# Tuning a minibinder against a MerR family regulator

The target is a MerR family CueR domain protein, a transcriptional regulator from Dehalococcoides mccartyi.

Target sequence: MDTTQLRIGEIAKIVGVSQRTIRYYEEEGLIKPASVISTGMRLYTEKEVSRLRFINRLRLLGLSIESIKITLGVDKPKPSCKKEAMQRSLNALEVAQQKIEEQVELFNKLKKDNEVALASVKQCVDCLKTSCEDCPQKKHLP

Starting binder, 77 residues: SLIEKAKQFLLLFVDLAKMYGSDKVTKVVEKRVKKAIDELENAPLSDKEMIRLVRKVMKFVAKILEKDAEEEEEEDN

Folding the sequences together gives this model.
């Protein structure tokens, strides 16, 4: 079992975030150090690194800090058992999955709208009319 | 890109296993995630197929972690 303890600068480098970001997550209650030694130095283990990486990935996938706090239950009583803590993290994954699916749906809608507009432009380019004043294609052009 | 988002999502499962799973279950999850990332990188998957792959892996990971936690409690009793 690896119980190596790391300082804030070391875990920042491992996860690829700033020390300020780590302190911000701590202020928000999303993480806490594994221990604080007598000098006040914060120490983190692999479990804290994994939690930090988990939270940071949720952010990169588009979840707001507030959404993450709600799903993990930061302002609720501490989980009574490991299963409850795990279920809160699984709920965060379901929210992240829905975010990705929403992004895919939005992209496909924009792609479809663009294809309609392009088709309308091609019809206008091929049109032999001398005036566009009453053209039915105007409603599809940006 | 969706491939990169899917890879980041799959890596969340490894983080989850390291947070809550036994060492044995964590290694099983790591292997399954590595296989899924391989599939994403080496197969021409549609957007729907990528989403399905991620959901399939999520169901697997949730089930194995839940079972792992239940077995741990039963041994303590």
């Amino acid at each position: 079992m690896d119980t190596t303890q790391l300082r804030i600068g070391e875990i920042a480098k491992i996860v690829g975030v700033s020390q300020r970001t780590i302190r911000y997550y701590e202020e928000e209650g999303l993480i806490k150090p594994a221990s604080v030694i007598s000098t006040g130095m914060r120490l983190y283990t692999e479990k804290e690194v994994s939690r930090l990486r988990f939270i940071n990935r949720l952010r990169l996938l588009g979840l707001s800090i507030e959404s993450i706090k709600i799903t993990l239950g930061v302002d609720k009583p501490k989980p009574s058992c490991k299963k409850e803590a795990m279920q809160r993290s699984l709920n965060a994954l379901e929210v992240a999955q829905q975010k990705i699916e929403e992004q895919v749906e939005l992209f496909n809608k924009l792609k479809k709208d663009n294809e309609v507009a392009l088709a309308s432009v091609k019809q206008c380019v091929d049109c032999l009319k001398t005036s566009c004043e009453d053209c039915p294609q105007k409603k599809h052009l940006p | 890109s969706l491939i990169e988002k899917a890879k980041q999502f799959l890596l969340l499962f490894v983080d989850l296993a390291k947070m809550y799973g036994s060492d044995k279950v964590t290694k099983v999850v790591e292997k399954r995630v590595k296989k899924a990332i391989d599939e994403l990188e080496n197969a021409p998957l549609s957007d729907k197929e990528m989403i399905r792959l991620v959901r399939k892996v999520m169901k697997f990971v949730a089930k194995i972690l839940e079972k792992d936690a239940e077995e741990e409690e039963e041994e303590d009793n």

The site is helical. Target residues F54, L61, M86, L90, L93, I100 and V104 offer hydrophobic surface, bordered by charged groups such as R57, K82, E94 and E101. The binder meets it with helices 1 and 3.

All structures and binding outcomes here are computed, not measured. Each variant is compared with the baseline, the best design so far, and every change is in the binder.

## 1. F9Y/L11G/Y20H

What do these three changes in helix 1 do?

Prediction: Binding stays about the same. Y9 keeps the phenylalanine's packing and adds hydrogen bonds to target Q97 and the L93 backbone. G11 nearly loses target R57, while H20 gives up K82 but still bonds to S89. Gains and losses may cancel.

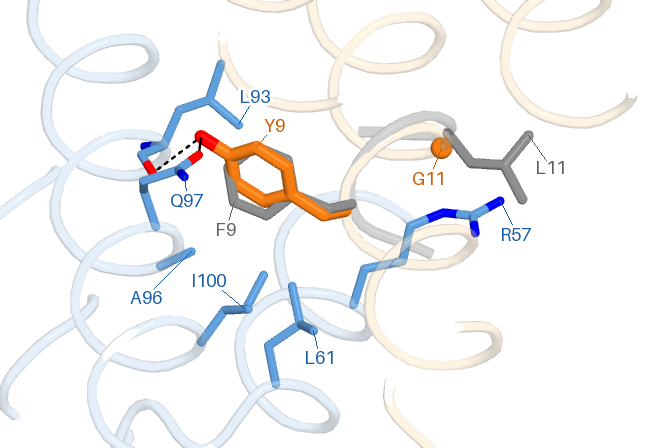
F9Y and L11G near target R57, L93 and Q97, with old side chains gray, new ones orange and target residues blue. Only one of the repeated predictions is pictured each time, with dashes for its possible hydrogen bonds; only those that persist from model to model count as bonds in the text.

## 2. D15L/R55L/L65F

How does more hydrophobic surface on helices 1 and 3 fare?

Prediction: It is expected to hurt badly. Binder D15 and R55 form salt bridges with target R57 and E101, respectively, and the leucines can only pack. F65 stays on target M86. Losing both charge pairs is the likely cost.

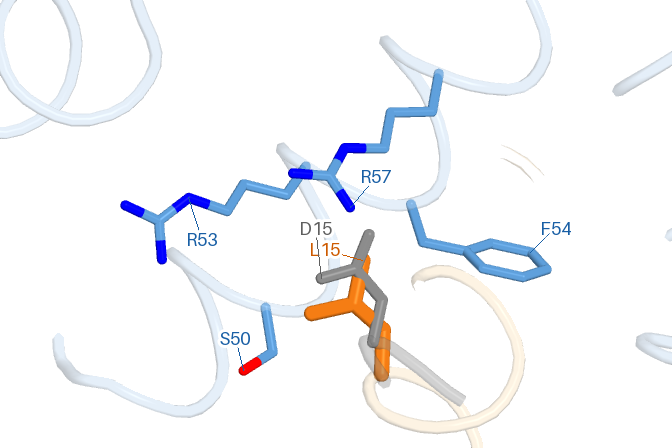
D15L beside target S50, R53, F54 and R57.

## 3. K5Q/R55I

What follows from removing a positive charge from each contacting helix?

Prediction: Binding is expected to weaken. Q5 preserves the lysine's packing on target L61 and hydrogen bond to Q103. I55 still rests on target Q97 but cannot pair with E101, making it the likelier cause.

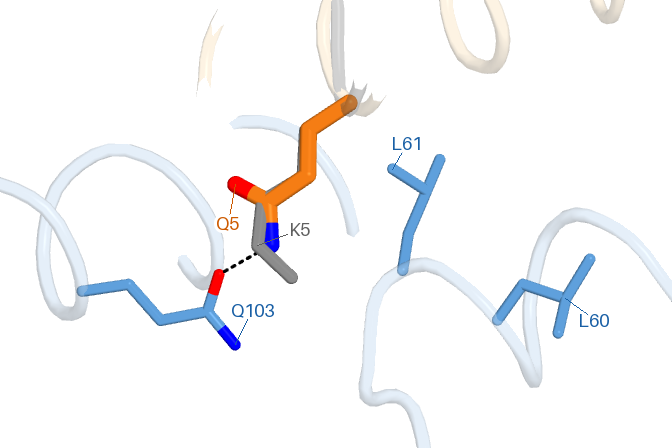
K5Q beside target L60, L61 and Q103.

## 4. Q8R/R55M/E66K

Does it matter if helix 1 gains an arginine while helix 3 trades one for methionine and gains a lysine?

Prediction: The changes are expected to hurt. R8 loses the glutamine's hydrogen bond to target R57, and M55 loses the bridge to E101. K66 moves into contact with target M86, apparently too little to compensate.

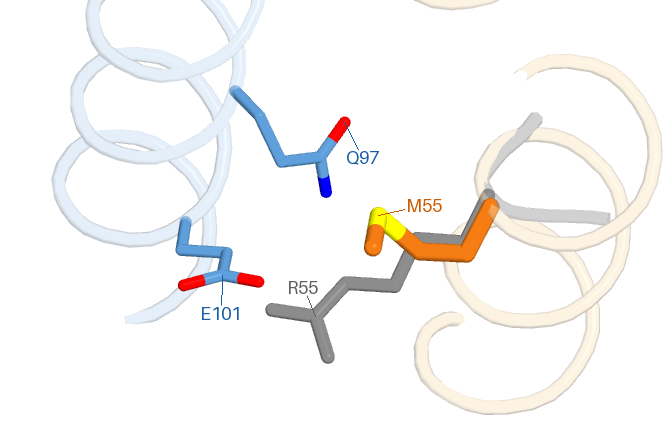
R55M beside target Q97 and E101.

## 5. Y20R/E72D

What happens with arginine late in helix 1 and a shorter acid in helix 3?

Prediction: There is little difference. R20 loses target K82 and approaches the like charge of R51, though it still packs on A85 and M86 and bonds to S89. D72 drops the salt bridge to target K82. New packing elsewhere may offset these losses.

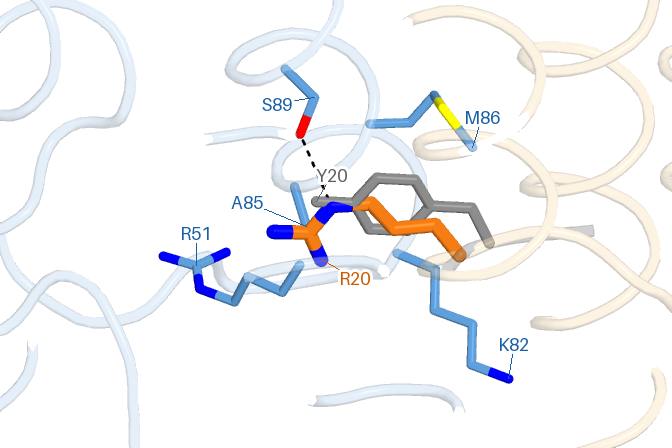
Y20R among target R51, K82, A85, M86 and S89.

## 6. L2F/K18F/L65T

How do two phenylalanines in helix 1 and a threonine in helix 3 affect binding?

Prediction: They are predicted to weaken it sharply. Yet F2 extends from target V104 to Q103 and F107, F18 removes a like charge near R53, and T65 still meets M86. Binder Y20 loses its packing on target S89, but the contacts hardly explain so large a drop.

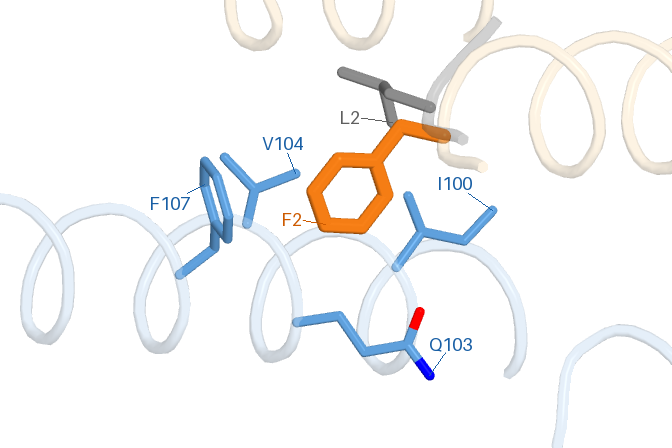
L2F beside target I100, Q103, V104 and F107.

## 7. L16S/M58L/A69D

What comes of serine in helix 1, with leucine and aspartate in helix 3?

Prediction: Binding is expected to suffer greatly. S16 trades packing on target S89 and L90 for a hydrogen bond to S89, which binder Y20 stops making. L58 stays on target L93, and D69 reaches K83. Serine probably covers this largely hydrophobic patch poorly.

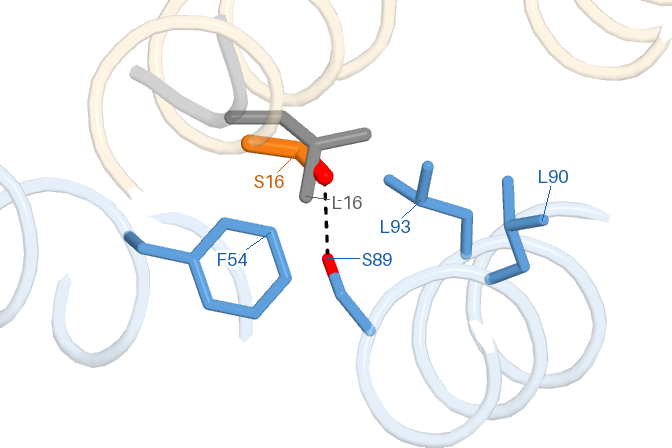
L16S beside target F54, S89, L90 and L93.

## 8. L12V/L16K/L65M

What if two leucines in helix 1 and one in helix 3 are replaced?

Prediction: The combination is expected to hurt severely. Binder L12 had rested on target F54, R57, L58 and L93, binder L16 on S89 and L90, and binder L65 on M86. The variant cannot be placed reliably, so its contacts are unknown. Burying the K16 charge is one possible problem.

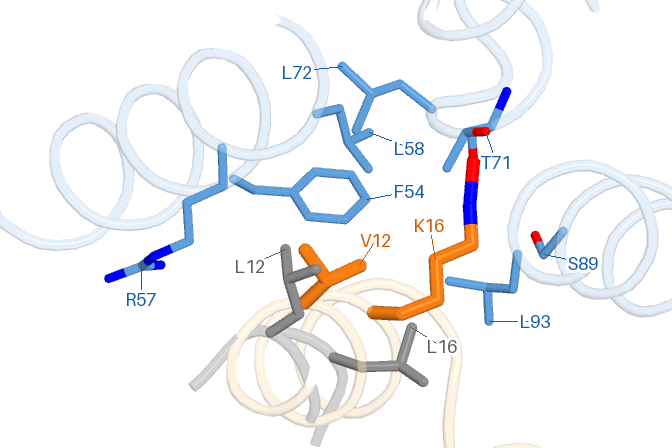
L12V and L16K with target F54, R57, L58, S89 and L93.

## 9. L16V/M58R

How does valine in helix 1 pair with arginine in helix 3?

Prediction: The pair is predicted to strengthen binding and becomes the baseline. V16 packs on target F54 and L93 in place of S89 and L90. R58 keeps the methionine's contact with target L93, adding a salt bridge to E94 and a hydrogen bond to Q97. Arginine's long stem and charged tip seem suited to this boundary between hydrophobic and polar surface, though either change could supply the gain.

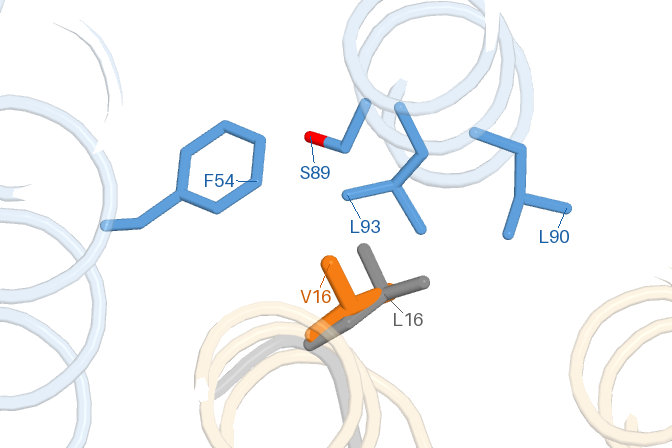
L16V beside target F54, S89, L90 and L93.

## 10. F13Y/Y20H/R58Q

What is the effect of two ring swaps in helix 1 and glutamine in helix 3?

Prediction: They are expected to hurt. Y13 remains on target L93, while H20 again loses K82. Q58 reduces the arginine's network to a hydrogen bond with target E94. Since Y20H appeared in the neutral variant 1, suspicion leans toward the other two changes.

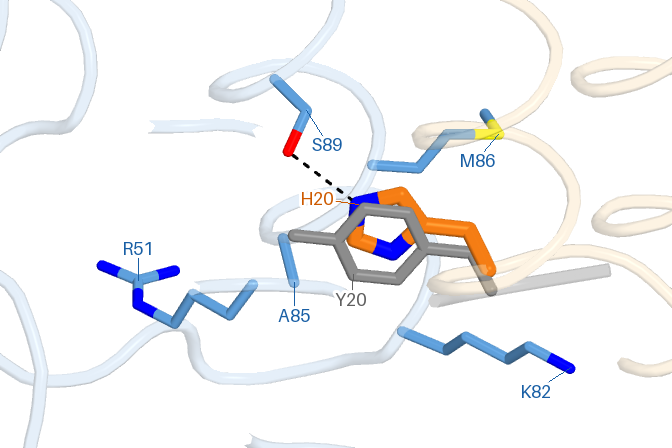
Y20H among target R51, K82, A85, M86 and S89.

## 11. F9W/L11I/V16I

How do tryptophan and two isoleucines fare in helix 1?

Prediction: Much weaker binding is expected. W9 keeps most of the phenylalanine's neighbours but loses target L93. I11 stays on target R57, and I16 shifts from F54 toward S89 and L90. Extra bulk may unseat the helix, as binder K5 also leaves target L61.

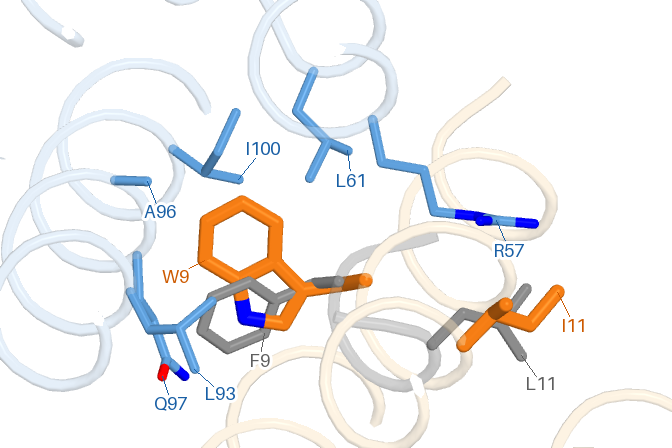
F9W and L11I near target R57, L61, L93, Q97 and I100.

## 12. V16A/M19D/I51T

What do smaller side chains on both contacting helices do?

Prediction: They are predicted to weaken binding greatly. A16 keeps the valine's partners. D19 swaps packing on target S50 and R51 for a salt bridge with R51, and T51 lets go of target V104. Binder F9 also loses target L93. The new charge pair seemingly cannot repay the lost packing.

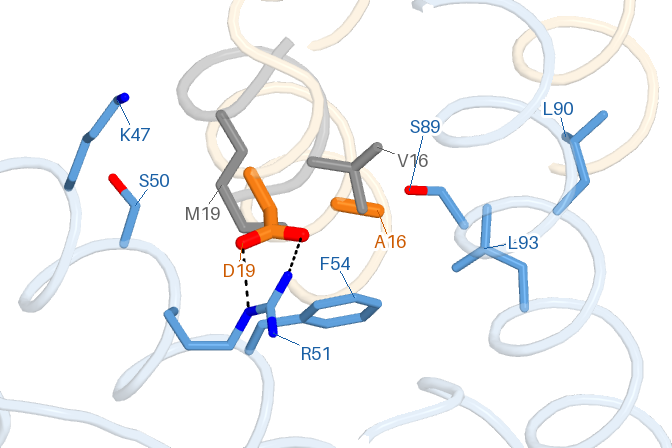
M19D and V16A near target S50, R51, F54 and L93.

## 13. I51L/V54I/A62T

What results from three modest changes within helix 3?

Prediction: They are expected to help, and all enter the baseline. Binder L51 retains target E101 and V104. Binder I54, a carbon larger than valine, now rests on target Q97, while T62 eases off L90. Binder L2 also gains target Q103 and F107. Closer packing at this end of the site may explain the gain.

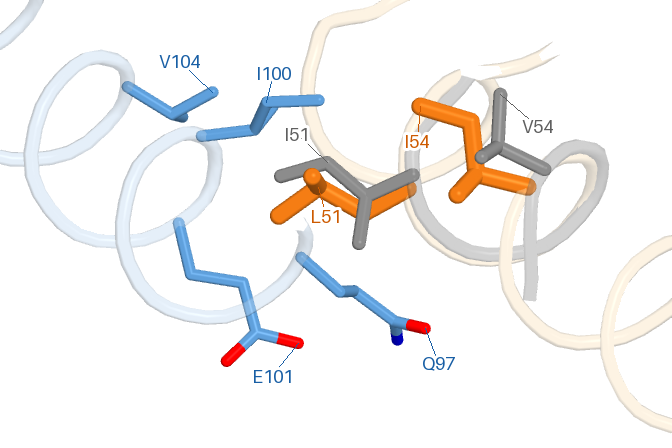
I51L and V54I beside target Q97, I100, E101 and V104.

## 14. L12F/T62S

How does a ring in helix 1 combine with serine in helix 3?

Prediction: A steep loss of binding is expected. F12 meets the same target residues as leucine, including F54, L58 and L93, and S62, like threonine, only grazes L90. Binder L2 and K5 lose packing on target Q103, suggesting that the ring displaces helix 1.

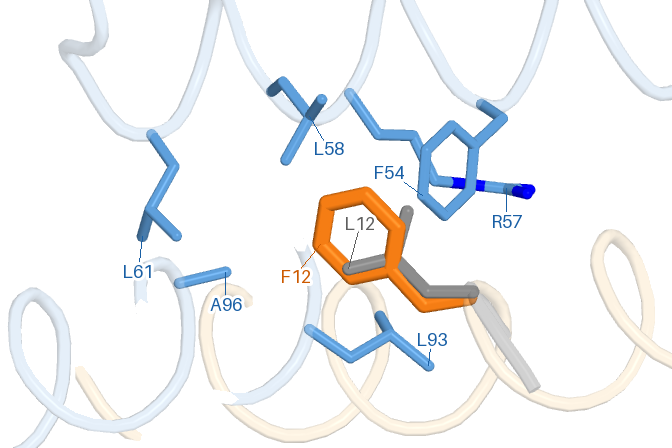
L12F among target F54, R57, L58, L61 and L93.

## 15. L11Q/M19Q

What do two glutamines in helix 1 do?

Prediction: Binding is essentially unchanged. Q11 lies against target R57 as leucine does. Q19 keeps target S50 and R51 but loses F54. Both positions face charged neighbours, which may be why polar side chains are tolerated.

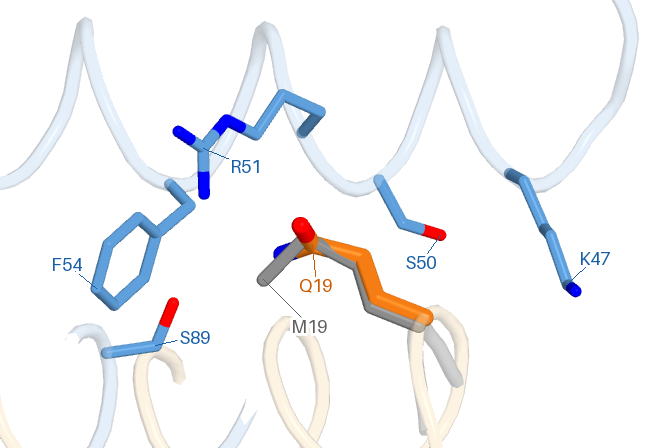
M19Q near target S50, R51 and F54.

## 16. L2K/L12I/R55Q

What happens when helix 1 takes lysine and isoleucine, and helix 3 glutamine?

Prediction: This is expected to hurt considerably. K2 gives up packing on target Q103, V104 and F107. I12 loses target L58 and L61, and Q55 exchanges the E101 salt bridge for packing on Q97. Any of these could contribute.

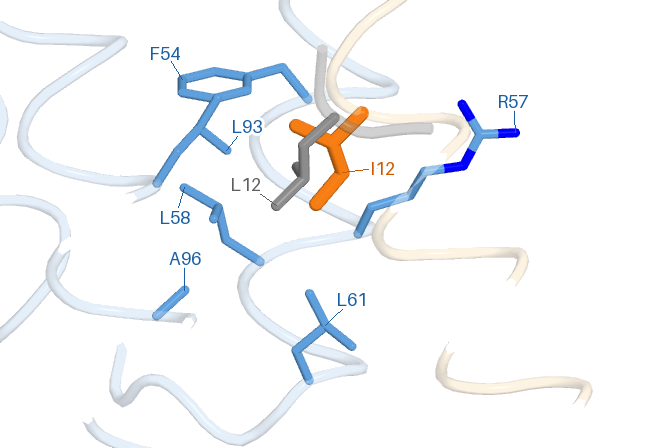
L12I among target F54, R57, L58, L61 and L93.

## 17. L11W/Y20F/D47I

How does the binder respond to more hydrophobic residues at two helix 1 positions and one in helix 3?

Prediction: The variant is predicted to weaken binding. W11 and I47 gain no partners beyond target R57 and V104. F20 packs like tyrosine but lacks the hydroxyl that bonds to target S89 and the A85 backbone, a plausible cost. Binder L2 and I54 lose contacts too.

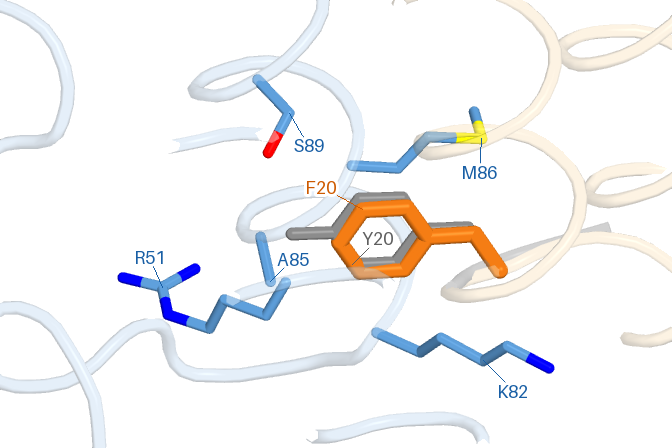
Y20F among target K82, A85, M86 and S89.

## 18. R58N/L65F

What do asparagine and phenylalanine do in helix 3?

Prediction: Binding holds roughly level. N58 loses target E94 but keeps the hydrogen bond to Q97, while F65 extends from M86 to L90. The added packing may compensate, and the E94 salt bridge appears dispensable in this setting.

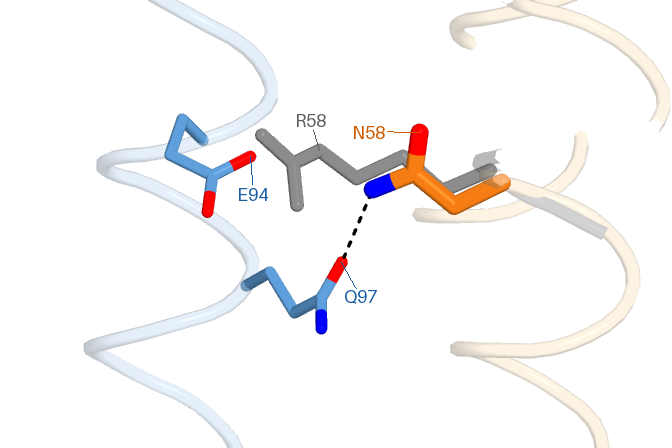
R58N beside target E94 and Q97.

## 19. L12A/F13A/V25A

What is the effect of two alanines in helix 1 and one in helix 2?

Prediction: They are predicted to strengthen binding and join the baseline. A12 keeps only target F54 and R57, A13 nearly loses L93, and position 25 has no lasting target contact before or after. Meanwhile binder Q8 gains target L61, and V16 gains S89 and L90. Less bulk may let helix 1 settle differently, although the contacts do not fully explain the gain.

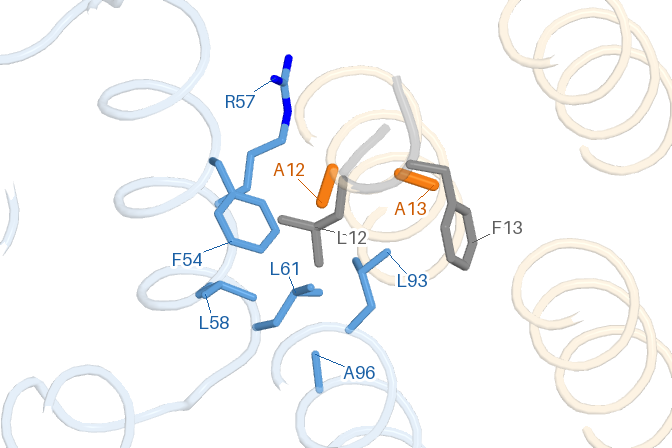
L12A and F13A near target F54, R57, L58, L61 and L93.

## What the target wants

Variant 19 is the best overall, carrying L12A/F13A/L16V/V25A/I51L/V54I/M58R/A62T. Its modelled interface is confident, and its predicted binding is far stronger than the starting design's.

Final sequence: SLIEKAKQFLLAAVDVAKMYGSDKATKVVEKRVKKAIDELENAPLSDKEMLRLIRKVRKFVTKILEKDAEEEEEEDN

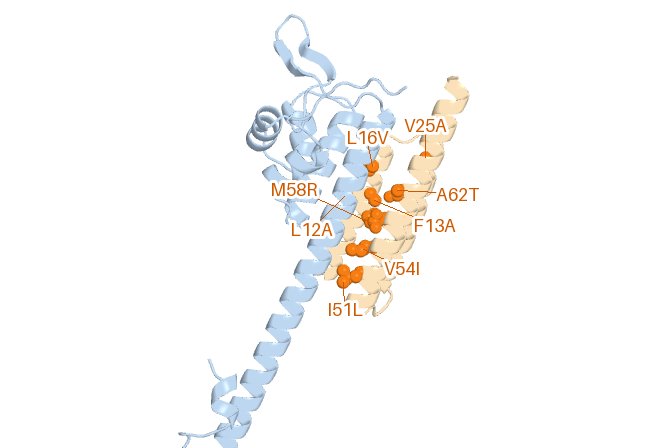
The final complex, with the target pale blue, the binder pale orange and side chains that differ from the start as orange spheres.

Changes always came in groups, so individual preferences are inferences. On binder helix 1, the predictions favor a six-membered ring at 9 against target L61, L93 and I100, and a compact valine at 16 between target F54 and L93. Alanines at 12 and 13 do well together, whereas valine, isoleucine and phenylalanine at 12 all accompany large predicted losses. They also favor keeping binder D15 opposite target R57, and a hydrogen-bonding side chain at 20 for target S89. Binder positions 11 and 19 tolerate glutamine.

On binder helix 3, the predictions favor aliphatic residues at 51 and 54, covering target Q97 to V104, and a side chain at 58 that bonds to target Q97, with arginine in the best design. Arginine is also preferred at 55: every variant replacing it is predicted to bind less well, although its salt bridge to target E101 is absent from the final model.

The predictions argue against serine or lysine at binder position 16, extra bulk at 9 or 12, and trading the charges at 15 and 55 for hydrophobic surface.